# Side-chain substitutions in a minibinder against Hfq

A binder for this site on Hfq, a bacterial RNA-binding protein, faces a mixed chemical problem. The surface presents β-strand backbone groups alongside aromatic, aliphatic and charged side chains. Covering the nonpolar groups is generally favorable, but any polar group buried with them needs a partner to replace the water it loses.

Target sequence: MIEEGANIMSKPQINIQDSFLNQARRDRVAVTLHLADGSDLYGKIIAFDSFTVVILNEERDEQYLVYKHAVASIQPAENIRWNQQPAREGTRPPTDTRRDR

Starting minibinder, 83 residues: SSAVFRIADLSKEELLSYAIDAARYYRRQGASPEELLEIGRSIFRRALEAYAASNGGNSRMSPAELEAAVDPLMRDFEELLRQ

Predicted complex (target, then binder):
């Protein structure tokens, strides 16, 4: 199941994994990737695309690249609030600005 | 080699081996030849950028420097994929 790239894809659904990865990256939530070989990778997601994820462990100053096939599950360090609020942005009153610090 | 590539251990041979393993897996999953090239470029660019940030002192390569480093890797990658 490859989500990326082609504008004409036979995927009937939005790739929820990419939405989760993007939210975890934006929120700077640390995650543990449980890999298919039984090992774990801990850190913050700093980049990903259709095929790869890059993890930074800031405490050890170590970066890892892993292709998505090798990831069995993802455990966030705290709950990521997926779809709990009615809207994320843009449905606020007209005086709302996108971001101000 | 393994499913994980540690940036601190960057070497041309290890990076190529990792990219080939990933590409062959995705080819078996039906990825097109064009997608395999994208996979290789993604792996090389992200690994090189991460390595430069942790080892090179410069936090970023220029686009021209990055492409110059990626090109020979892509040539070897394409040749190995033909096998």
């Amino acid at each position: 199941m490859i989500e990326e790239g082609a504008n004409i894809m036979s995927k009937p659904q939005i790739n929820i994994q990419d939405s989760f990865l993007n939210q975890a990256r934006r929120d700077r939530v640390a995650v543990t990737l449980h890999l298919a070989d039984g090992s774990d990778l801990y850190g913050k997601i700093i980049a990903f695309d259709s095929f790869t994820v890059v993890i930074l462990n800031e405490e050890r100053d170590e970066q890892y690249l892993v292709y998505k096939h090798a990831v069995a599950s993802i455990q966030p360090a705290e709950n990521i609030r997926w779809n709990q609020q009615p809207a994320r942005e843009g449905t606020r009153p007209p005086t709302d600005t996108r971001r101000d610090r | 080699s393994s499913a994980v590539f540690r940036i601190a251990d960057l070497s041309k041979e290890e990076l190529l081996s990792y990219a080939i393993d990933a590409a062959r897996y995705y080819r078996r999953q039906g990825a097109s030849p064009e997608e395999l090239l994208e996979i290789g470029r993604s792996i090389f660019r992200r690994a090189l950028e991460a390595y430069a940030a942790s080892n090179g002192g410069n936090s970023r390569m220029s686009p021209a420097e990055l492409e110059a480093a990626v090109d020979p890797l892509m040539r070897d990658f394409e040749e190995l994929l033909r096998q």

All structures and outcomes described here come from computation, and none has been measured experimentally. Each round modifies the parent, meaning the best design so far, and substitutions always refer to the binder.

## The strand edge and its flanking surfaces

In round 1, with Tyr18Phe in place, the binder is predicted to underperform the parent. Tyr18, on helix 1, rests against Hfq Leu65 and Tyr67 and hydrogen-bonds to their backbone. Phenylalanine keeps the packing but lacks the hydroxyl for those bonds, which probably explains the loss. Elsewhere, binder Arg6 gains a salt bridge to Hfq Glu62, while binder Ser42 loses its hydrogen bond to Hfq Thr52.

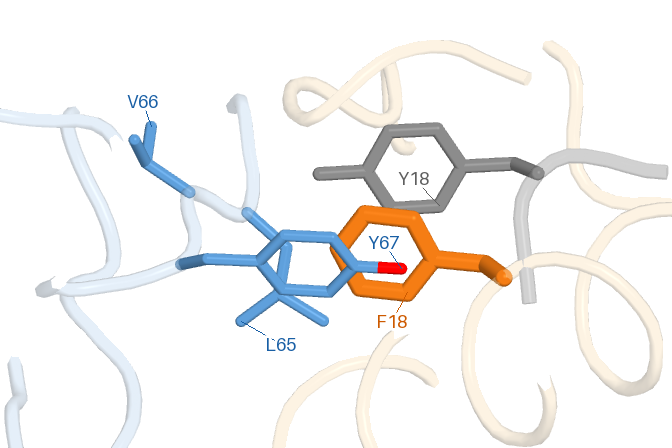
Tyr18Phe beside Hfq Leu65, Val66 and Tyr67, with the old side chain in gray, the new one in orange and target residues in blue. These views use one predicted model apiece and draw its polar contacts as dashes; some don't hold up in repeat predictions, and the text doesn't count them.

Round 2 builds Ile43Tyr from the parent and yields a much weaker predicted binder. Ile43, on helix 2, lies against Hfq Thr52 and Leu65. The variant cannot be placed reliably on the target, possibly because a long ring with a polar tip does not fit the space isoleucine fills.

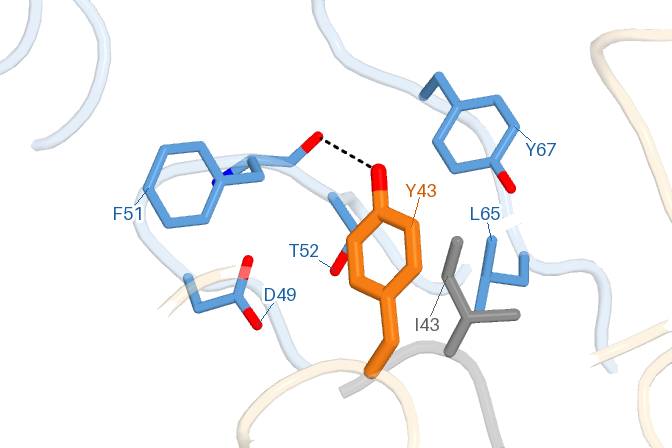
Ile43Tyr with Hfq Asp49, Phe51, Thr52, Leu65 and Tyr67.

In round 3, Val4Leu severely compromises predicted affinity. Val4, in the N-terminal loop, contacts Hfq Leu41 and Tyr64, whereas the leucine variant has no well-defined binding mode. Both residues are hydrophobic, so the preference may reflect valine's shorter, β-branched shape, which suits an extended backbone.

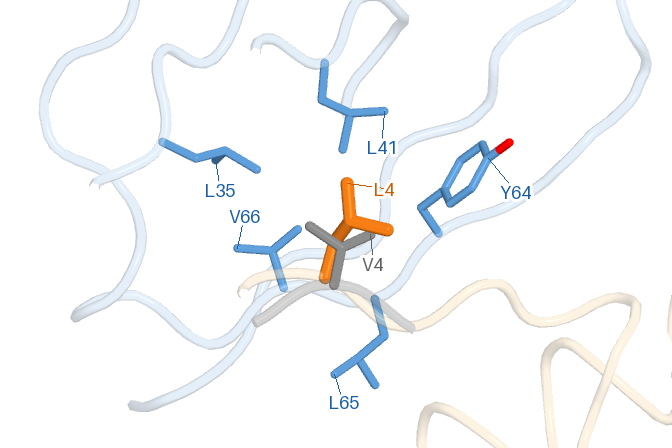
Val4Leu with Hfq Leu35, Leu41, Tyr64, Leu65 and Val66.

## Helix 2 and the loop around Hfq Phe51

Round 4 combines Ile39Phe and Ser42Lys, and modelled engagement fades. In the parent, Ile39 meets Hfq Phe51, and Ser42 hydrogen-bonds to Hfq Asp49 and Thr52. The variant sits differently, with its Phe39 against Hfq Ala47 and its Lys42 near the similarly charged Hfq Arg28. Lost hydrogen bonds, altered packing and repulsion could all contribute, and the effects of the two substitutions cannot be separated.

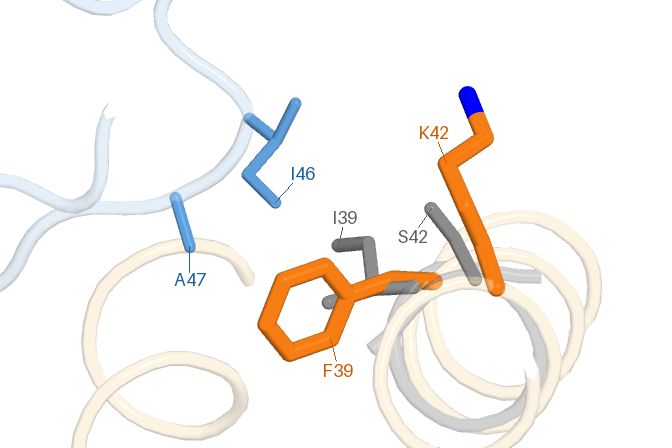
Ile39Phe and Ser42Lys with Hfq Ile46 and Ala47, the parent superposed on the variant's pose.

In round 5, the binder bearing Ser42Asn is expected to engage Hfq far less tightly than the parent does. Serine's bonds to Hfq Asp49 and Thr52 give way to a complex too uncertain to interpret. As with lysine, a longer polar side chain may be unable to reproduce the close geometry of a small hydroxyl.

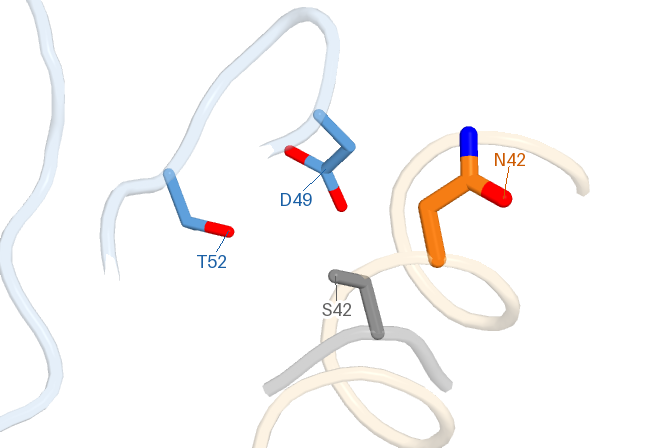
Ser42Asn with Hfq Asp49 and Thr52.

## Helix 1 and the N-terminal loop

With Ala22Met in place in round 6, the binder falls short of the parent in the prediction. Ala22, on helix 1, sits against Hfq Tyr67, but methionine reaches Hfq His69 instead and the binder shifts. Binder Ala3 and Phe5 gain contacts with Hfq Tyr67, while binder Tyr18 loses its bond to that residue's backbone. Binder Tyr25 also leaves Hfq His69, and binder Ser42 releases Hfq Thr52. Alanine's small size plausibly lets the helix seat closely.

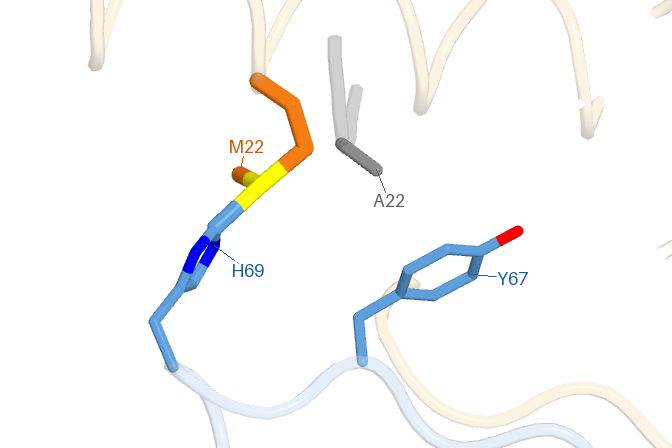
Ala22Met with Hfq Tyr67 and His69.

The Tyr26Lys variant of round 7 is computed to be by far the weaker binder. Tyr26, on helix 1, contacts the rings of Hfq Phe51 and Tyr67, and no dependable arrangement emerges with lysine. A flexible, charged chain is presumably a poor replacement for a broad ring in this aromatic patch.

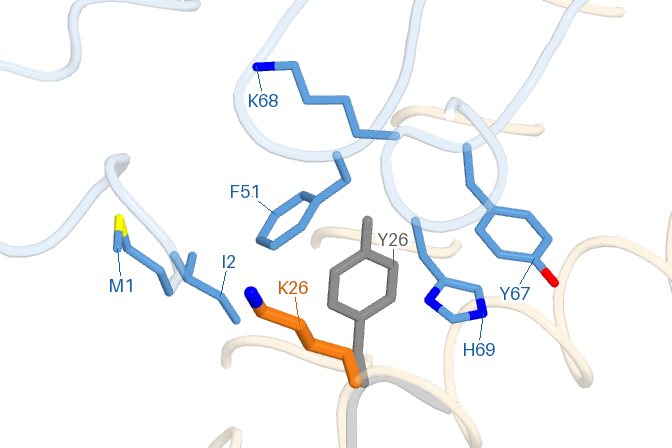
Tyr26Lys superposed on the parent's pose, with Hfq residues including Phe51, Tyr67, Lys68 and His69.

In round 8, Asp21Arg boosts predicted affinity, and the variant becomes the parent. Asp21, on helix 1, has no persistent target contact, and arginine only grazes Hfq Tyr67. Elsewhere, binder Ser1 gains a hydrogen bond to Hfq Asp37 and binder Ala3 meets Hfq Tyr67, while the bonds from binder Ser42 and Ala50 to Hfq Thr52 and Gln63, respectively, disappear. The charge reversal may act indirectly, since local contacts do not explain the gain.

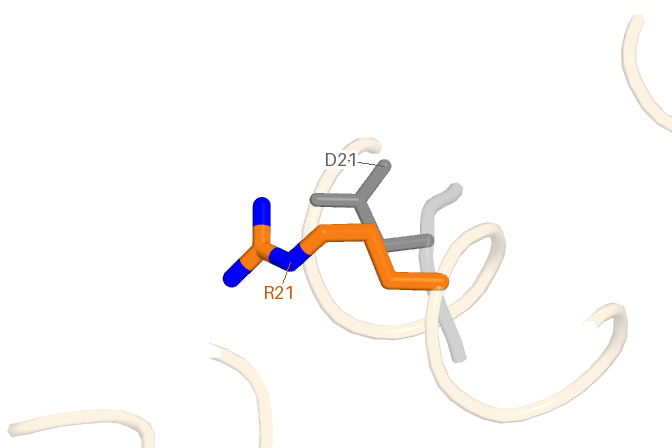
Asp21Arg, with no Hfq residue near enough to be drawn.

With Phe5Leu in round 9, modelled engagement intensifies, and the substitution is carried forward. Both residues at this loop position form a backbone hydrogen bond with Hfq Leu65, but leucine also packs against it. The added nonpolar contact probably reinforces the pairing along the strand edge.

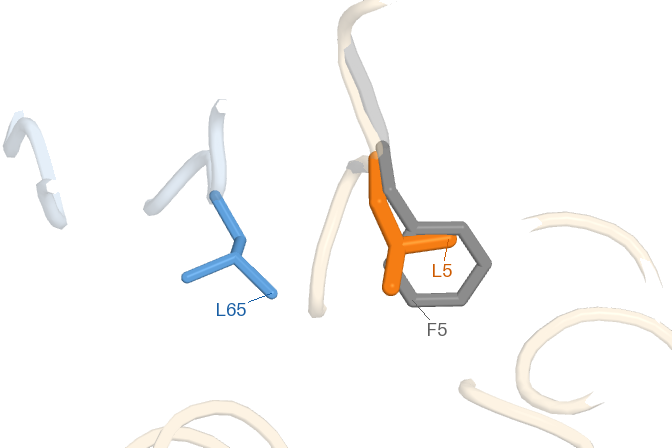
Phe5Leu with Hfq Leu65.

In round 10, the binder bearing Gln29Arg is predicted to hold Hfq much less tightly than the parent does. Gln29, on helix 1, leans on Hfq His69, whereas the variant's placement is unresolved. Extra length or positive charge may be unwelcome here.

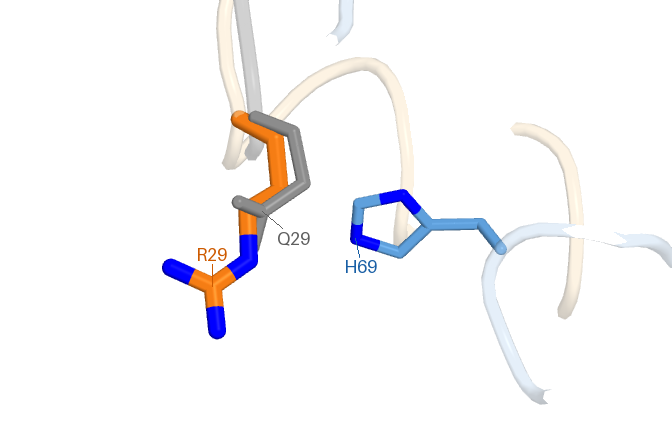
Gln29Arg superposed on the parent's pose, with Hfq His69.

## The face formed by helices 1 and 2

With Tyr18Phe and Ala50Val in place in round 11, the binder is expected to underperform the parent by a wide margin. Phe18 contacts Hfq Leu65 and Tyr67 but again gives up the bonds to their backbone. On helix 2, Val50 presses against Hfq Val54 and Gln63, which alanine only brushes, and binder Arg46 leaves Hfq Ala47. The added packing does not appear to offset the losses, although this round alone cannot apportion the effect.

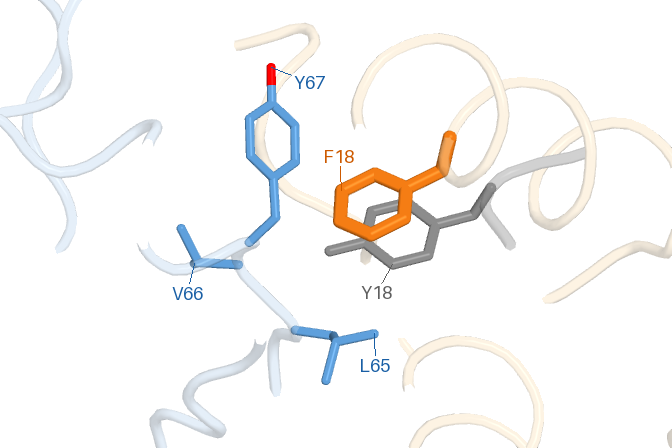
Tyr18Phe with Hfq Leu65, Val66 and Tyr67.

Round 12 introduces Tyr25Phe and Glu38Met, giving a stronger predicted binder that becomes the parent. Phe25 keeps tyrosine's packing on Hfq Tyr67 and His69 but loses its hydrogen bond to the histidine. On helix 2, Met38 contacts Hfq Phe51 as glutamate does, offering the ring a nonpolar thioether in place of a carboxylate that is costly to desolvate. Binder Arg46 also moves its packing from Hfq Ala47 to Asp49. On this evidence alone, either substitution could be responsible.

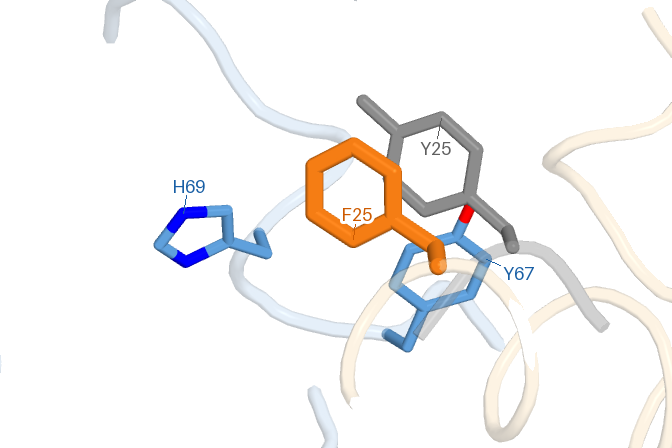
Tyr25Phe with Hfq Tyr67 and His69.

In round 13, the Phe25Tyr reversion leaves predicted affinity about the same, and the parent keeps phenylalanine. Either ring covers Hfq Tyr67 and His69, so the hydroxyl seems dispensable. Because this variant retains Met38, it points to Glu38Met as the source of the preceding gain.

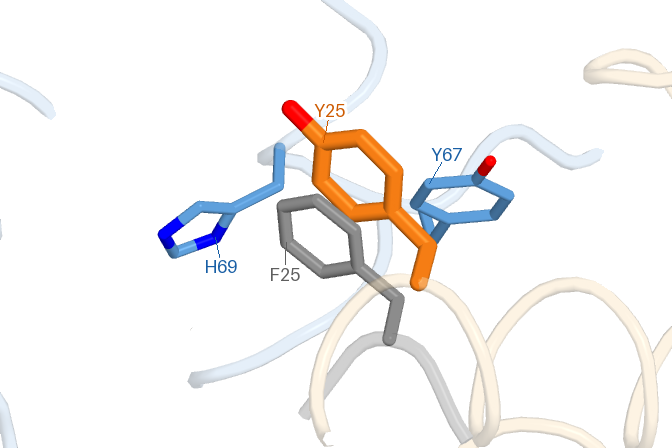
Phe25Tyr with Hfq Tyr67 and His69.

Round 14 applies Tyr18Phe alone to the current parent, and computed engagement weakens. Packing on Hfq Leu65 and Tyr67 persists, and binder Ala3 gains contact with the latter, but the hydroxyl's bonds to the target backbone are lost. The agreement with round 1 suggests that these bonds matter in both backgrounds.

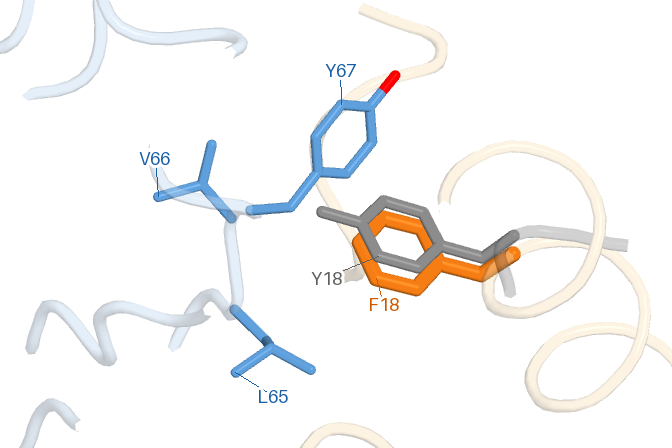
Tyr18Phe beside Hfq Leu65, Val66 and Tyr67.

In round 15, the binder bearing Ala50Val is predicted to engage less tightly than the parent. Alanine's marginal contact with Hfq Gln63 is replaced by valine packing on Hfq Val54. Binder Ser54 gains a hydrogen bond to Hfq Gln63, while binder Arg46 loses its packing on Hfq Asp49. Valine's bulk or lower helix propensity may outweigh the new contacts, and both substitutions probably contribute to the large loss in round 11.

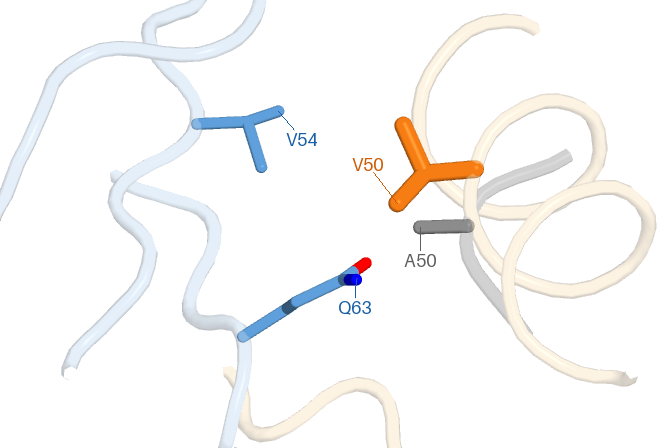
Ala50Val with Hfq Val54 and Gln63.

With Gln29Arg in place in round 16, the modelled binder underperforms the parent, though less severely than in round 10. Glutamine and arginine both merely skim Hfq His69, and binder Ala3 gains contact with Hfq Tyr67. These contacts leave the repeated loss unexplained.

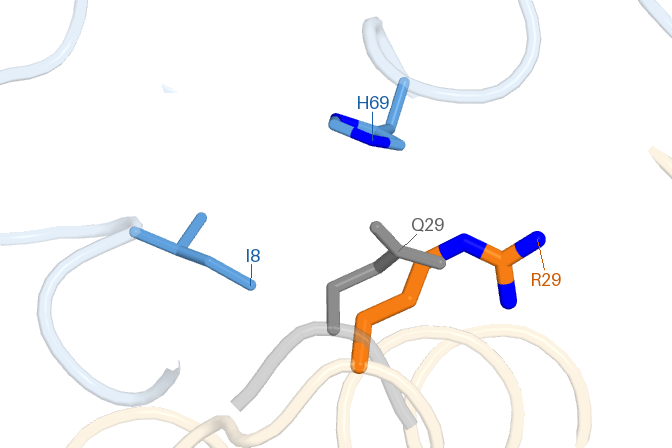
Gln29Arg with Hfq Ile8 and His69.

## The interface as a whole

The best design is the round 12 variant, which carries Phe5Leu, Asp21Arg, Tyr25Phe and Glu38Met. It is predicted to bind far better than the starting design, and its interface is modelled with confidence.

Final sequence: SSAVLRIADLSKEELLSYAIRAARFYRRQGASPEELLMIGRSIFRRALEAYAASNGGNSRMSPAELEAAVDPLMRDFEELLRQ

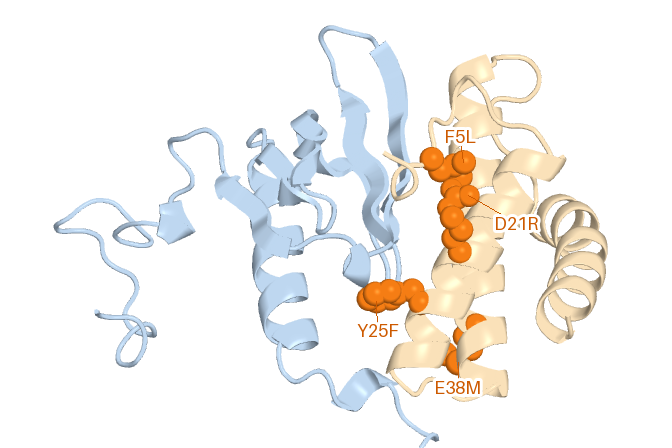
The final complex, with Hfq in pale blue, the binder in pale orange and side chains that differ from the start as orange spheres.

The predictions favor a binder that satisfies the exposed backbone of the Hfq strand. Binder residues 5 and 7 pair with Hfq Leu65 and Gln63, and the binder's Tyr18 hydroxyl bonds to the backbone of Hfq Leu65 and Tyr67. In the binder loop, valine is preferred at position 4 and leucine at 5, while Arg6 forms a salt bridge with Hfq Glu62.

On helix 1, the predictions favor a small residue at 22 and aromatic rings at 25 and 26, facing Hfq Tyr67 and His69. Arginine is preferred to aspartate at 21, for reasons that remain unclear. On helix 2, the favored arrangement places nonpolar Met38 and Ile39 against Hfq Phe51, directs Ser42 and Arg46 toward Hfq Asp49, and retains Ile43 and Ala50.

The computed outcomes argue against removing the binder's Tyr18 hydroxyl, placing lysine at 26 or arginine at 29, and enlarging its side chains at 4, 22, 42, 43 or 50, at least with the residues tried.